Mutating a minibinder against a DUF4440 protein

The surface this binder covers is a patchwork of helix, strand and loop. Aromatic and aliphatic side chains form a hydrophobic patch where a helix meets neighboring strands, and glutamates are scattered around it. The surface belongs to a DUF4440 domain-containing protein from Alphaproteobacteria, and the sequence here may be just one domain of that protein.

Target sequence: MSETHPAGENLHNLYVTAINSNDTQAVAARLSDNVVFQTPGEPELVGKEAVTEWASSFFEAFEAHWDKTENLFEVSGDFAISRYTYSARIQPREGGAPMEEFGKGVCVYRRGTDGKWLLAIDSWSTNEGAQ

Starting binder, 66 residues: SGAERRRQRRRFMLYHRISQHKRALRLTVKRLIREGVGEPAAEEARVKYRALIVEAERQLAEVQAE

Folding the sequences together gives this model.
Amino acid sequence: MSETHPAGENLHNLYVTAINSNDTQAVAARLSDNVVFQTPGEPELVGKEAVTEWASSFFEAFEAHWDKTENLFEVSGDFAISRYTYSARIQPREGGAPMEEFGKGVCVYRRGTDGKWLLAIDSWSTNEGAQ
Amino acid sequence: SGAERRRQRRRFMLYHRISQHKRALRLTVKRLIREGVGEPAAEEARVKYRALIVEAERQLAEVQAE
């Protein structure tokens, strides 16, 4: 059973909105200092600087829209877990056909000592190879 | 098709890798200049990242010709 997101904030929606702005600073504002991204087909990225640079490179290369469905949200103490599925349409800015990608992932959010909930982990994989 | 989806994933990874190298080049050179390390270090960084960009662009052209 999913629990309600923290009062006044839907953490999933805040993060998806930031991603879909295609604005690195909007995404960075959602990240903890020690955030980890586990991206498909690549080694993980550790730390806000590395993830922010990854996102900057992504938005310079692409215009993208992500449709993420949250299938579970649970809070335990200072941690929250979101399990999601997604579809994404990713258009290279240099031209050529866009790619549609389908996949699934897990986000972990952590409440800091200031009470602010920020993304600690985003781990996702594509469904490619299973179809 | 599965082969076409794999080709598109590789194409996308290469677009992103080229962007990453271009950013790394800009930021590394900017940092070295700010730190006062000198032009030889900046030129060494330019050689390194430009080689990475050229190779990734070569691989991208290969994928697009498939």

Every structure and every change in binding described here is a computer prediction, with no measurement behind it.

The binder meets the target with its first helix. Its Arg5 and Arg9 pair with the target's Glu128, its Phe12, Tyr15 and His16 gather around the target's Phe62, and its Ser19, Gln20, Arg23 and Arg26 follow the target helix. Each design is made from, and compared with, the best one so far, called the baseline. Mutations are always in the binder, and in its first helix unless noted.

The first design is Ser19→Asn + Gln20→Arg. Both original residues lie against the target's Ser57, and the serine hydrogen-bonds to its backbone. The pair is inferior by the score. Asn19 still bonds to Ser57, but Arg20 turns to the target's Glu42 and the binder shifts, breaking the link from its His16 to the backbone of target Trp54. The larger side chains may fit poorly here, though neither can be blamed alone.

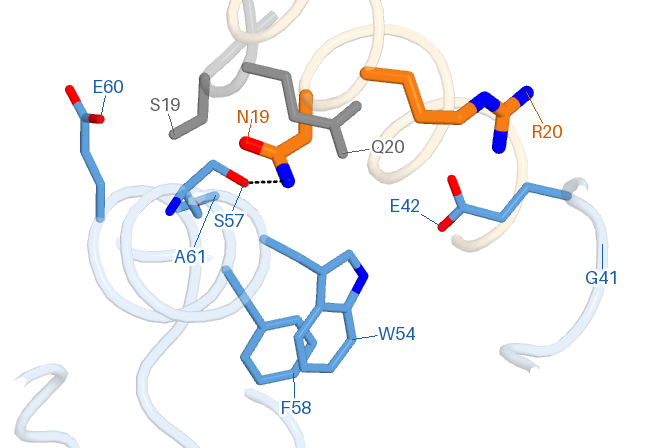
Ser19→Asn + Gln20→Arg near the target's Glu42, Trp54 and Ser57, with old side chains in gray, new ones in orange and target residues in blue. Here and below, any dashes link polar atoms that lie close in one sampled model; only those that persist from model to model count as bonds in the text.

Arg11→Leu replaces a side chain that only grazes the target around Pro92 and Gly95 to Ala97. This design is superior by the score and becomes the baseline. Leu11 has no lasting contact with the target. Elsewhere, binder Met13 reaches target Glu42, and binder Arg5 loses its salt bridge to Glu128. These contacts do not clearly explain the gain.

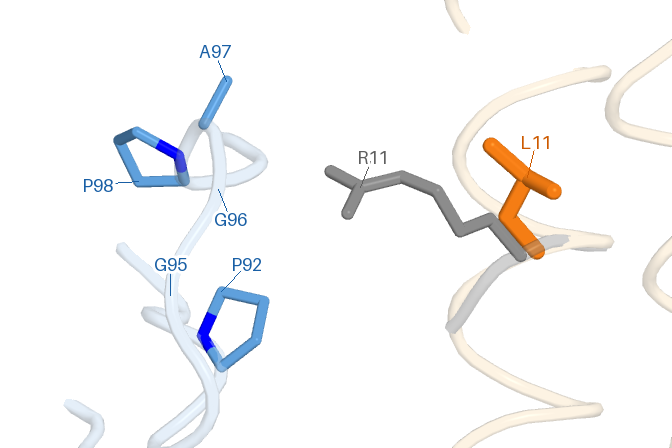
Arg11→Leu beside the target's Pro92 and Gly95 to Pro98.

Leu27→Met alters a residue in faint contact with the target's Glu53. By the score, the result is inferior. Met27 rests against target Glu49 and Glu53, but the binder moves and its His16 loses the bond to Trp54. Added contact at the edge may come at the expense of the fit in the middle.

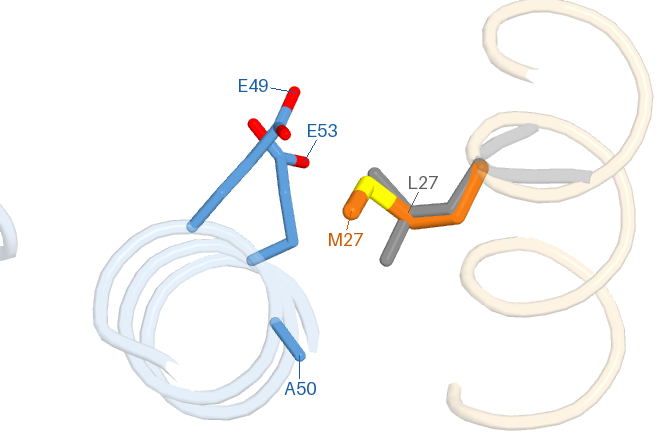
Leu27→Met near the target's Glu49, Ala50 and Glu53, with the old binder overlaid on the new pose.

Ser19→Phe + Arg23→Val changes the serine bonded to target Ser57 and an arginine that forms salt bridges with target Glu53 and Glu60. The score is about level, so the baseline stays. The binder repositions, with Phe19 against the target's Trp54, Ser57, Phe58 and Phe62, and Val23 against Trp54. New hydrophobic contact plausibly offsets the lost polar interactions.

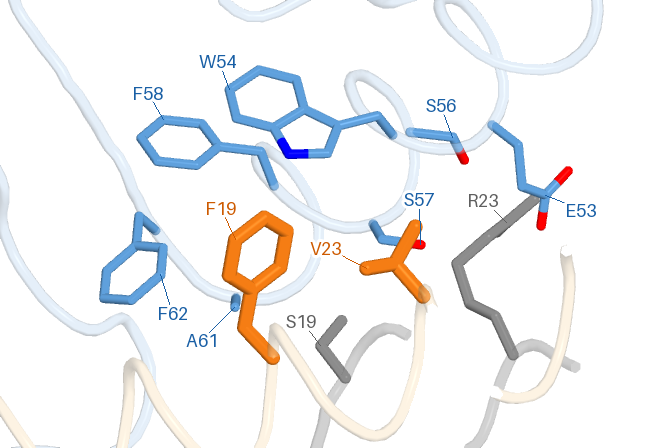
Ser19→Phe + Arg23→Val with the target's Glu53, Trp54, Ser57, Phe58 and Phe62.

His16→Trp enlarges a residue nestled among the target's Trp54, Ser57, Phe58 and Phe62, where it hydrogen-bonds to the backbone of Trp54 and Phe58. The design is far inferior by the score. Tryptophan keeps those neighbors and bonds to target Glu42, but the backbone bonds vanish. Histidine's small ring, with two nitrogens, probably meets a geometry that the bulky indole cannot.

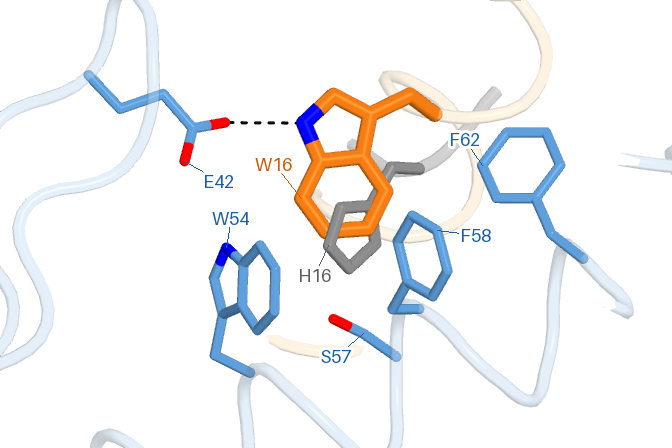
His16→Trp among the target's Glu42, Trp54, Ser57, Phe58 and Phe62.

In Arg17→Lys + Arg23→Pro, the first arginine only brushes target Glu42, while the second pairs with target Glu53 and Glu60. This combination is inferior by a wide margin, and the prediction cannot place the binder reliably. Proline lacks the backbone hydrogen that a helix uses for bonding, making it the likelier culprit, but this design does not separate the mutations.

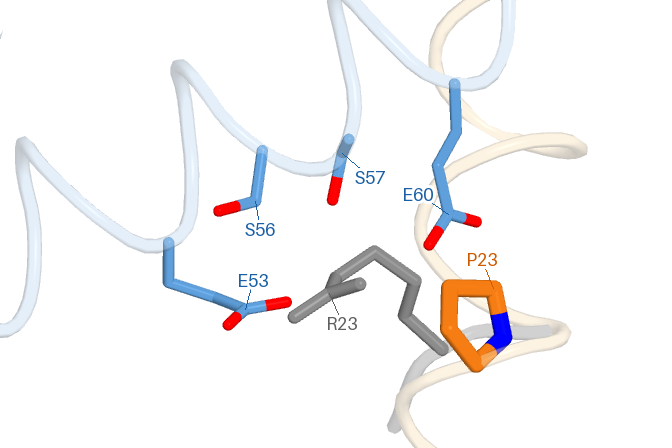
Arg23→Pro near the target's Glu53, Ser56, Ser57 and Glu60, with the variant overlaid on the earlier design's pose.

His16→Arg puts a long, charged chain in place of the ring bonded to the backbone of target Trp54 and Phe58. By the score it is far inferior. The binder shifts, and Arg16 touches only the target's Phe62. As with tryptophan, being able to donate hydrogen bonds seems insufficient without histidine's shape.

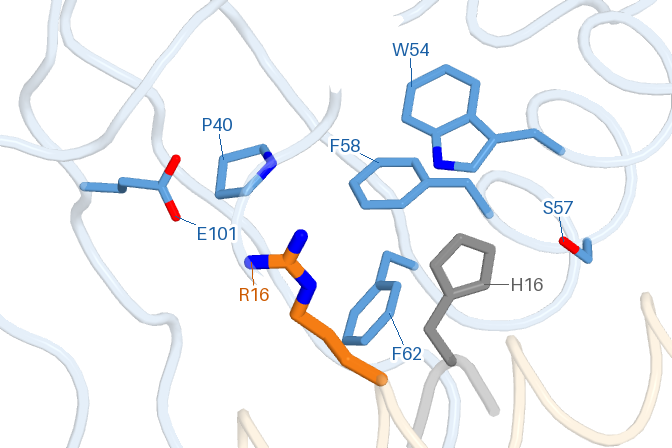
His16→Arg with the target's Trp54, Ser57, Phe58, Phe62 and Glu101.

Val29→Pro + Glu57→Lys changes one residue in each binder helix, neither in regular contact with the target. The design proves superior by the score, and both mutations join Leu11 in the baseline. The new residues also stay clear of the target, although binder Arg6 gains a salt bridge to target Glu128. A more positive charge might suit this acidic surface, or proline might adjust the helix, but the contacts cannot settle which mutation matters.

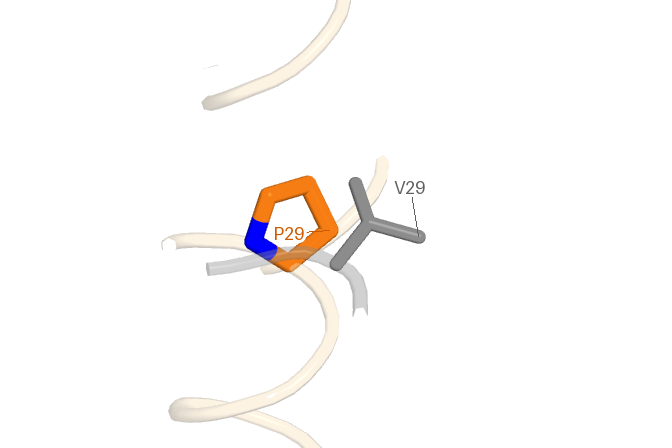
Val29→Pro, with no target residue near enough to draw.

Ser19→Ala removes the hydroxyl from a residue that bonds to the backbone of target Ser57 and now also touches target Ala61. The score is essentially unchanged, and the mutation is not kept. Alanine loses the bond but retains both neighbors, suggesting that the bond contributes little.

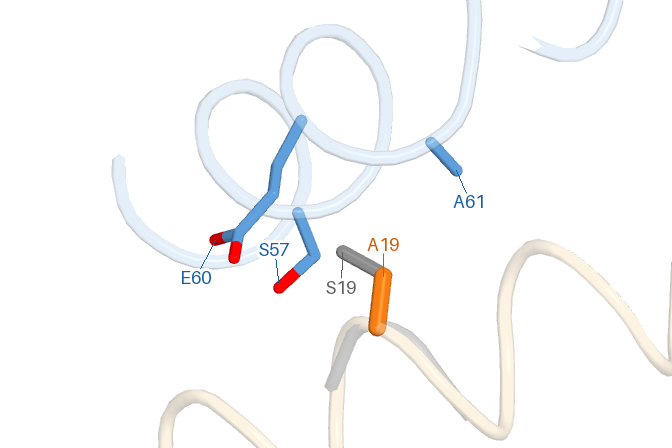
Ser19→Ala beside the target's Ser57, Glu60 and Ala61.

Arg5→Phe + Arg23→Leu makes two charged positions hydrophobic. In this baseline, Arg5 touches target Phe102 and pairs with Glu128, while Arg23 bridges target Glu53 and Glu60. The outcome is inferior by the score. Phe5 lies along the target from Thr126 to Glu128, and Leu23 reaches only Glu53. Lost charge pairing is a likely cause, though each position's share is unknown.

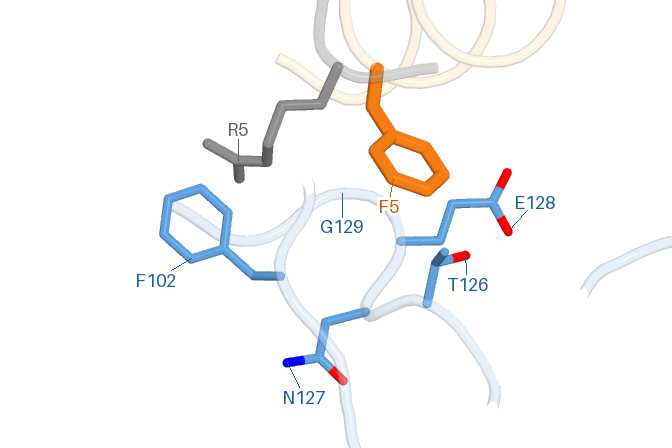
Arg5→Phe near the target's Phe102 and Thr126 to Gly129.

Phe12→Ile changes the residue seated on the target's hydrophobic patch, against Phe58, Phe62, Ile90 and Met99. It is superior by the score and is carried forward. Ile12 keeps all of these but Phe58, while binder Leu11 now meets Met99 and binder Arg9 bonds to target Thr126. A more compact hydrophobic side chain may let its neighbors settle closer.

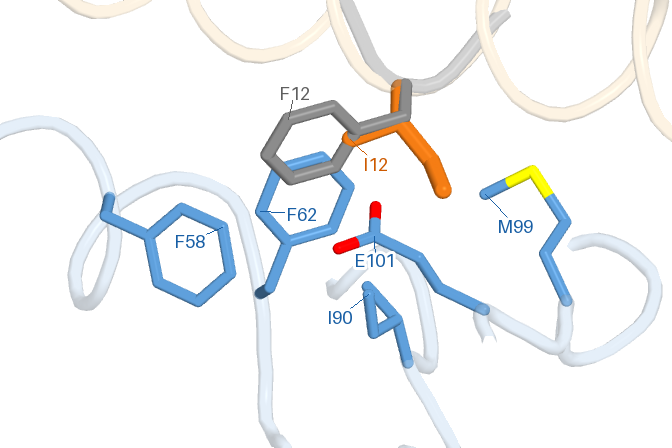
Phe12→Ile among the target's Phe58, Phe62, Ile90 and Met99.

Ile12→Lys places a charge where isoleucine touches the target's Phe62, Ile90 and Met99. The score rates this design inferior. Lysine keeps Phe62 and Met99 and forms a salt bridge with target Glu101, but lets go of Ile90. The bridge probably fails to repay the cost of drawing a charge out of water into a greasy site.

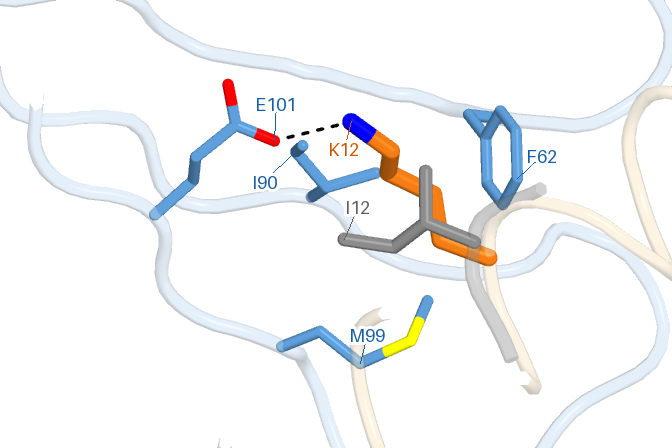
Ile12→Lys with the target's Phe62, Ile90, Met99 and Glu101.

Ser19→Ala returns on the baseline carrying Ile12, where the serine still bonds to the backbone of target Ser57. The two designs are about even by the score, and serine stays. Alanine again touches target Ser57 and Ala61, further evidence that the hydroxyl is dispensable.

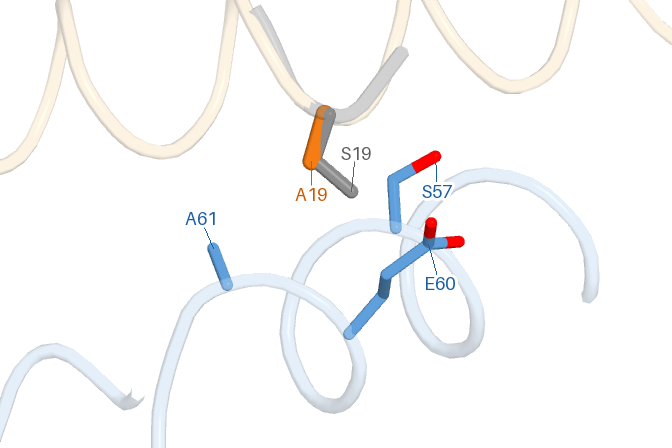
Ser19→Ala next to the target's Ser57, Glu60 and Ala61.

Gln8→Asn shortens a residue that leans on target Met99 and hydrogen-bonds to the backbone of Glu100. The score hardly moves, leaving the baseline in place. Asn8 preserves both interactions, presumably because it offers the same amide group. Binder Arg9 loses contact with target Thr126 at no evident cost.

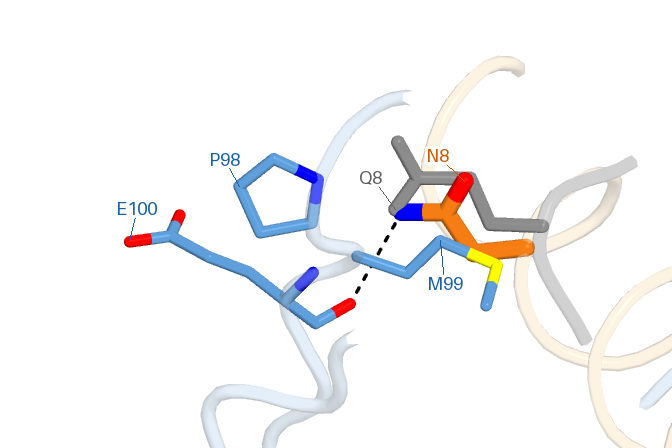
Gln8→Asn beside the target's Pro98, Met99 and Glu100.

Gln8→Ala + Leu27→Lys removes the amide bonded to target Glu100 and replaces the leucine that skims target Glu53. The result is comparable by the score, and neither mutation is kept. Ala8 still touches target Met99 but loses the hydrogen bond, while Lys27 forms a salt bridge with Glu53. The effects may cancel, or both may be small.

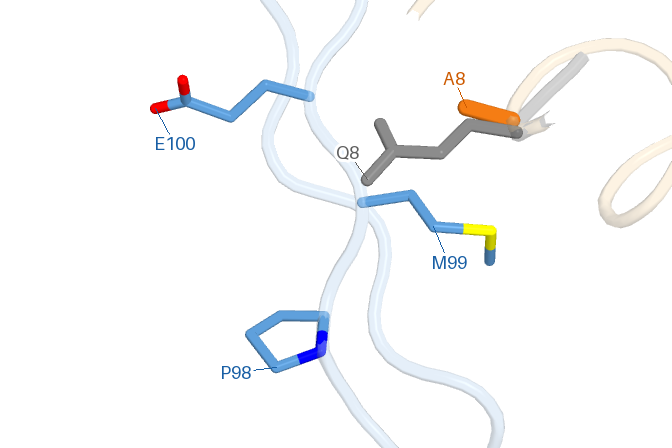
Gln8→Ala beside the target's Pro98, Met99 and Glu100.

Arg23→Pro now appears alone, replacing the arginine that spans the target's Glu53, Ser56, Ser57 and Glu60. It is far inferior by the score. Pro23 touches target Glu53 and Trp54 without salt bridges, and the binder shifts enough that its distant Gln8 leaves target Met99 and Glu100. Proline probably both removes a useful charge and distorts the helix within the interface, whereas the binder's Pro29 lies beyond it.

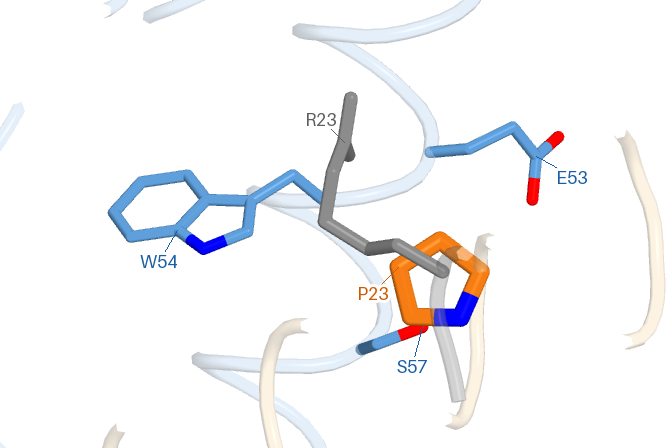
Arg23→Pro near the target's Glu53, Trp54 and Ser57, with the old binder overlaid on the new pose.

Arg23→Tyr swaps the same partner of target Glu53 and Glu60 for a neutral aromatic residue. This one is inferior by the score. Tyr23 retains contact only with Glu53 and cannot form salt bridges. Since tyrosine fits a helix more readily than proline, the result suggests that arginine's charge and reach matter in themselves.

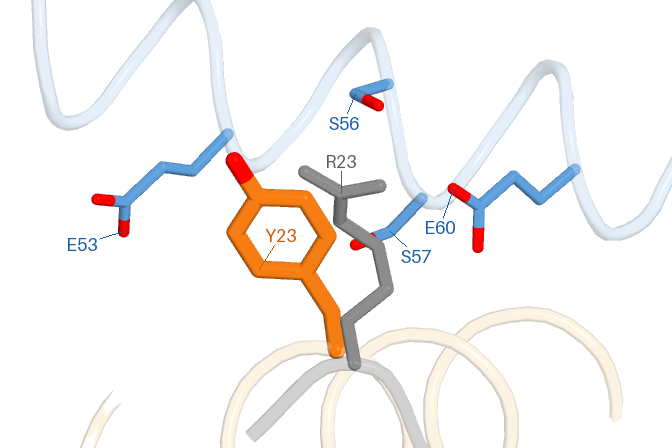
Arg23→Tyr with the target's Glu53, Ser56, Ser57 and Glu60.

Gln8→Met + Gln20→Met replaces two amides, the first at the target's Met99 and Glu100, the second against its Ser57. The score puts this design far below the baseline, and no dependable binding arrangement emerges. That leaves no contacts to explain the drop. Position 8 has accepted smaller residues, but methionine could be disruptive at either site.

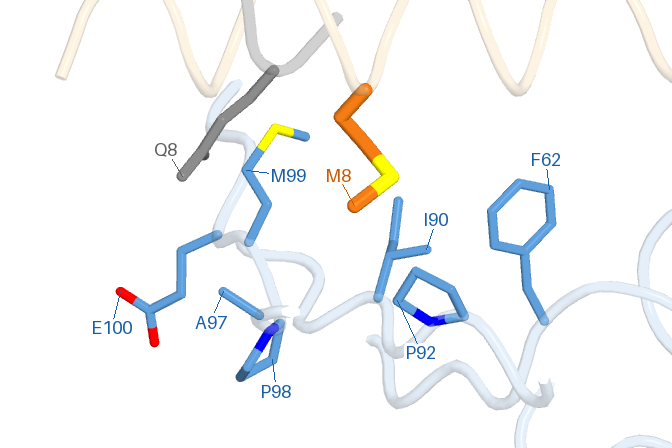
Gln8→Met near the target's Phe62, Ile90, Pro92 and Ala97 to Glu100.

Arg9→His changes a residue that hydrogen-bonds to target Thr126 and lies against Glu128. By the score it is roughly equivalent, and arginine stays. His9 makes only glancing contact with the target's Pro40, Glu101 and Thr126, while binder Met13 regains target Glu42. The arginine's contacts appear to be minor or easily offset.

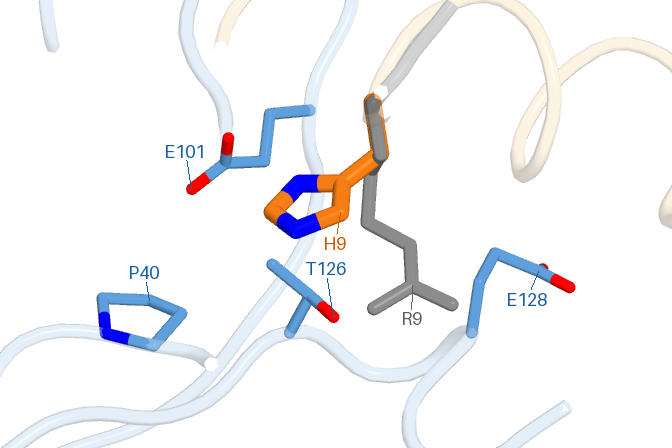
Arg9→His near the target's Pro40, Glu101, Thr126 and Glu128.

The best design overall carries Arg11→Leu + Phe12→Ile + Val29→Pro + Glu57→Lys. It is far superior to the start by the score, and its interface is predicted with confidence.

Final binder: SGAERRRQRRLIMLYHRISQHKRALRLTPKRLIREGVGEPAAEEARVKYRALIVEAKRQLAEVQAE

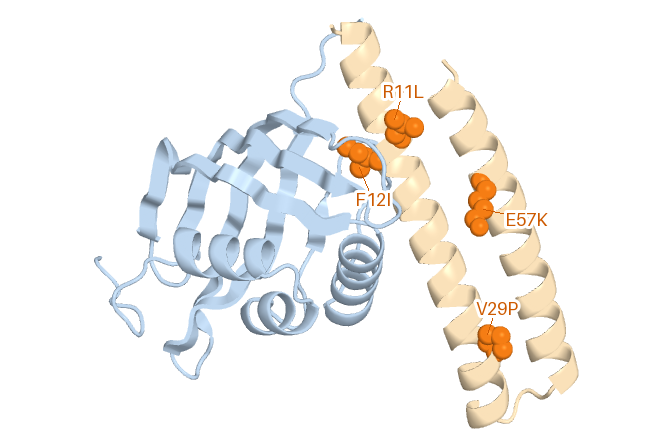
The final complex, with the target in pale blue, the binder in pale orange and side chains that differ from the start as orange spheres.

For this target, the predictions favor a helix anchored at binder positions 12, 16 and 23. Position 12 does best with a compact hydrophobic side chain against the target's Phe62, Ile90 and Met99, with isoleucine ahead of phenylalanine and lysine. The binder's Leu11 and Tyr15 help cover that patch. Position 16 favors histidine, which bonds to the backbone of target Trp54 and Phe58. Position 23 favors arginine between target Glu53 and Glu60, with binder Arg26 also pairing with Glu60. The only replacement for Arg23 that breaks even is valine, together with Phe19 and a shifted pose.

The predictions are more permissive at binder positions 8, 9 and 19, which accept asparagine, histidine and alanine respectively, so a modelled hydrogen bond is not always an important one. They also leave room for gains away from the interface. What they disfavor is lysine on the hydrophobic patch, a larger residue in place of His16, and an uncompensated loss of Arg23, above all to proline. Both designs that replace the binder's Gln20 also fare poorly, each alongside another mutation, so keeping that glutamine is the cautious choice.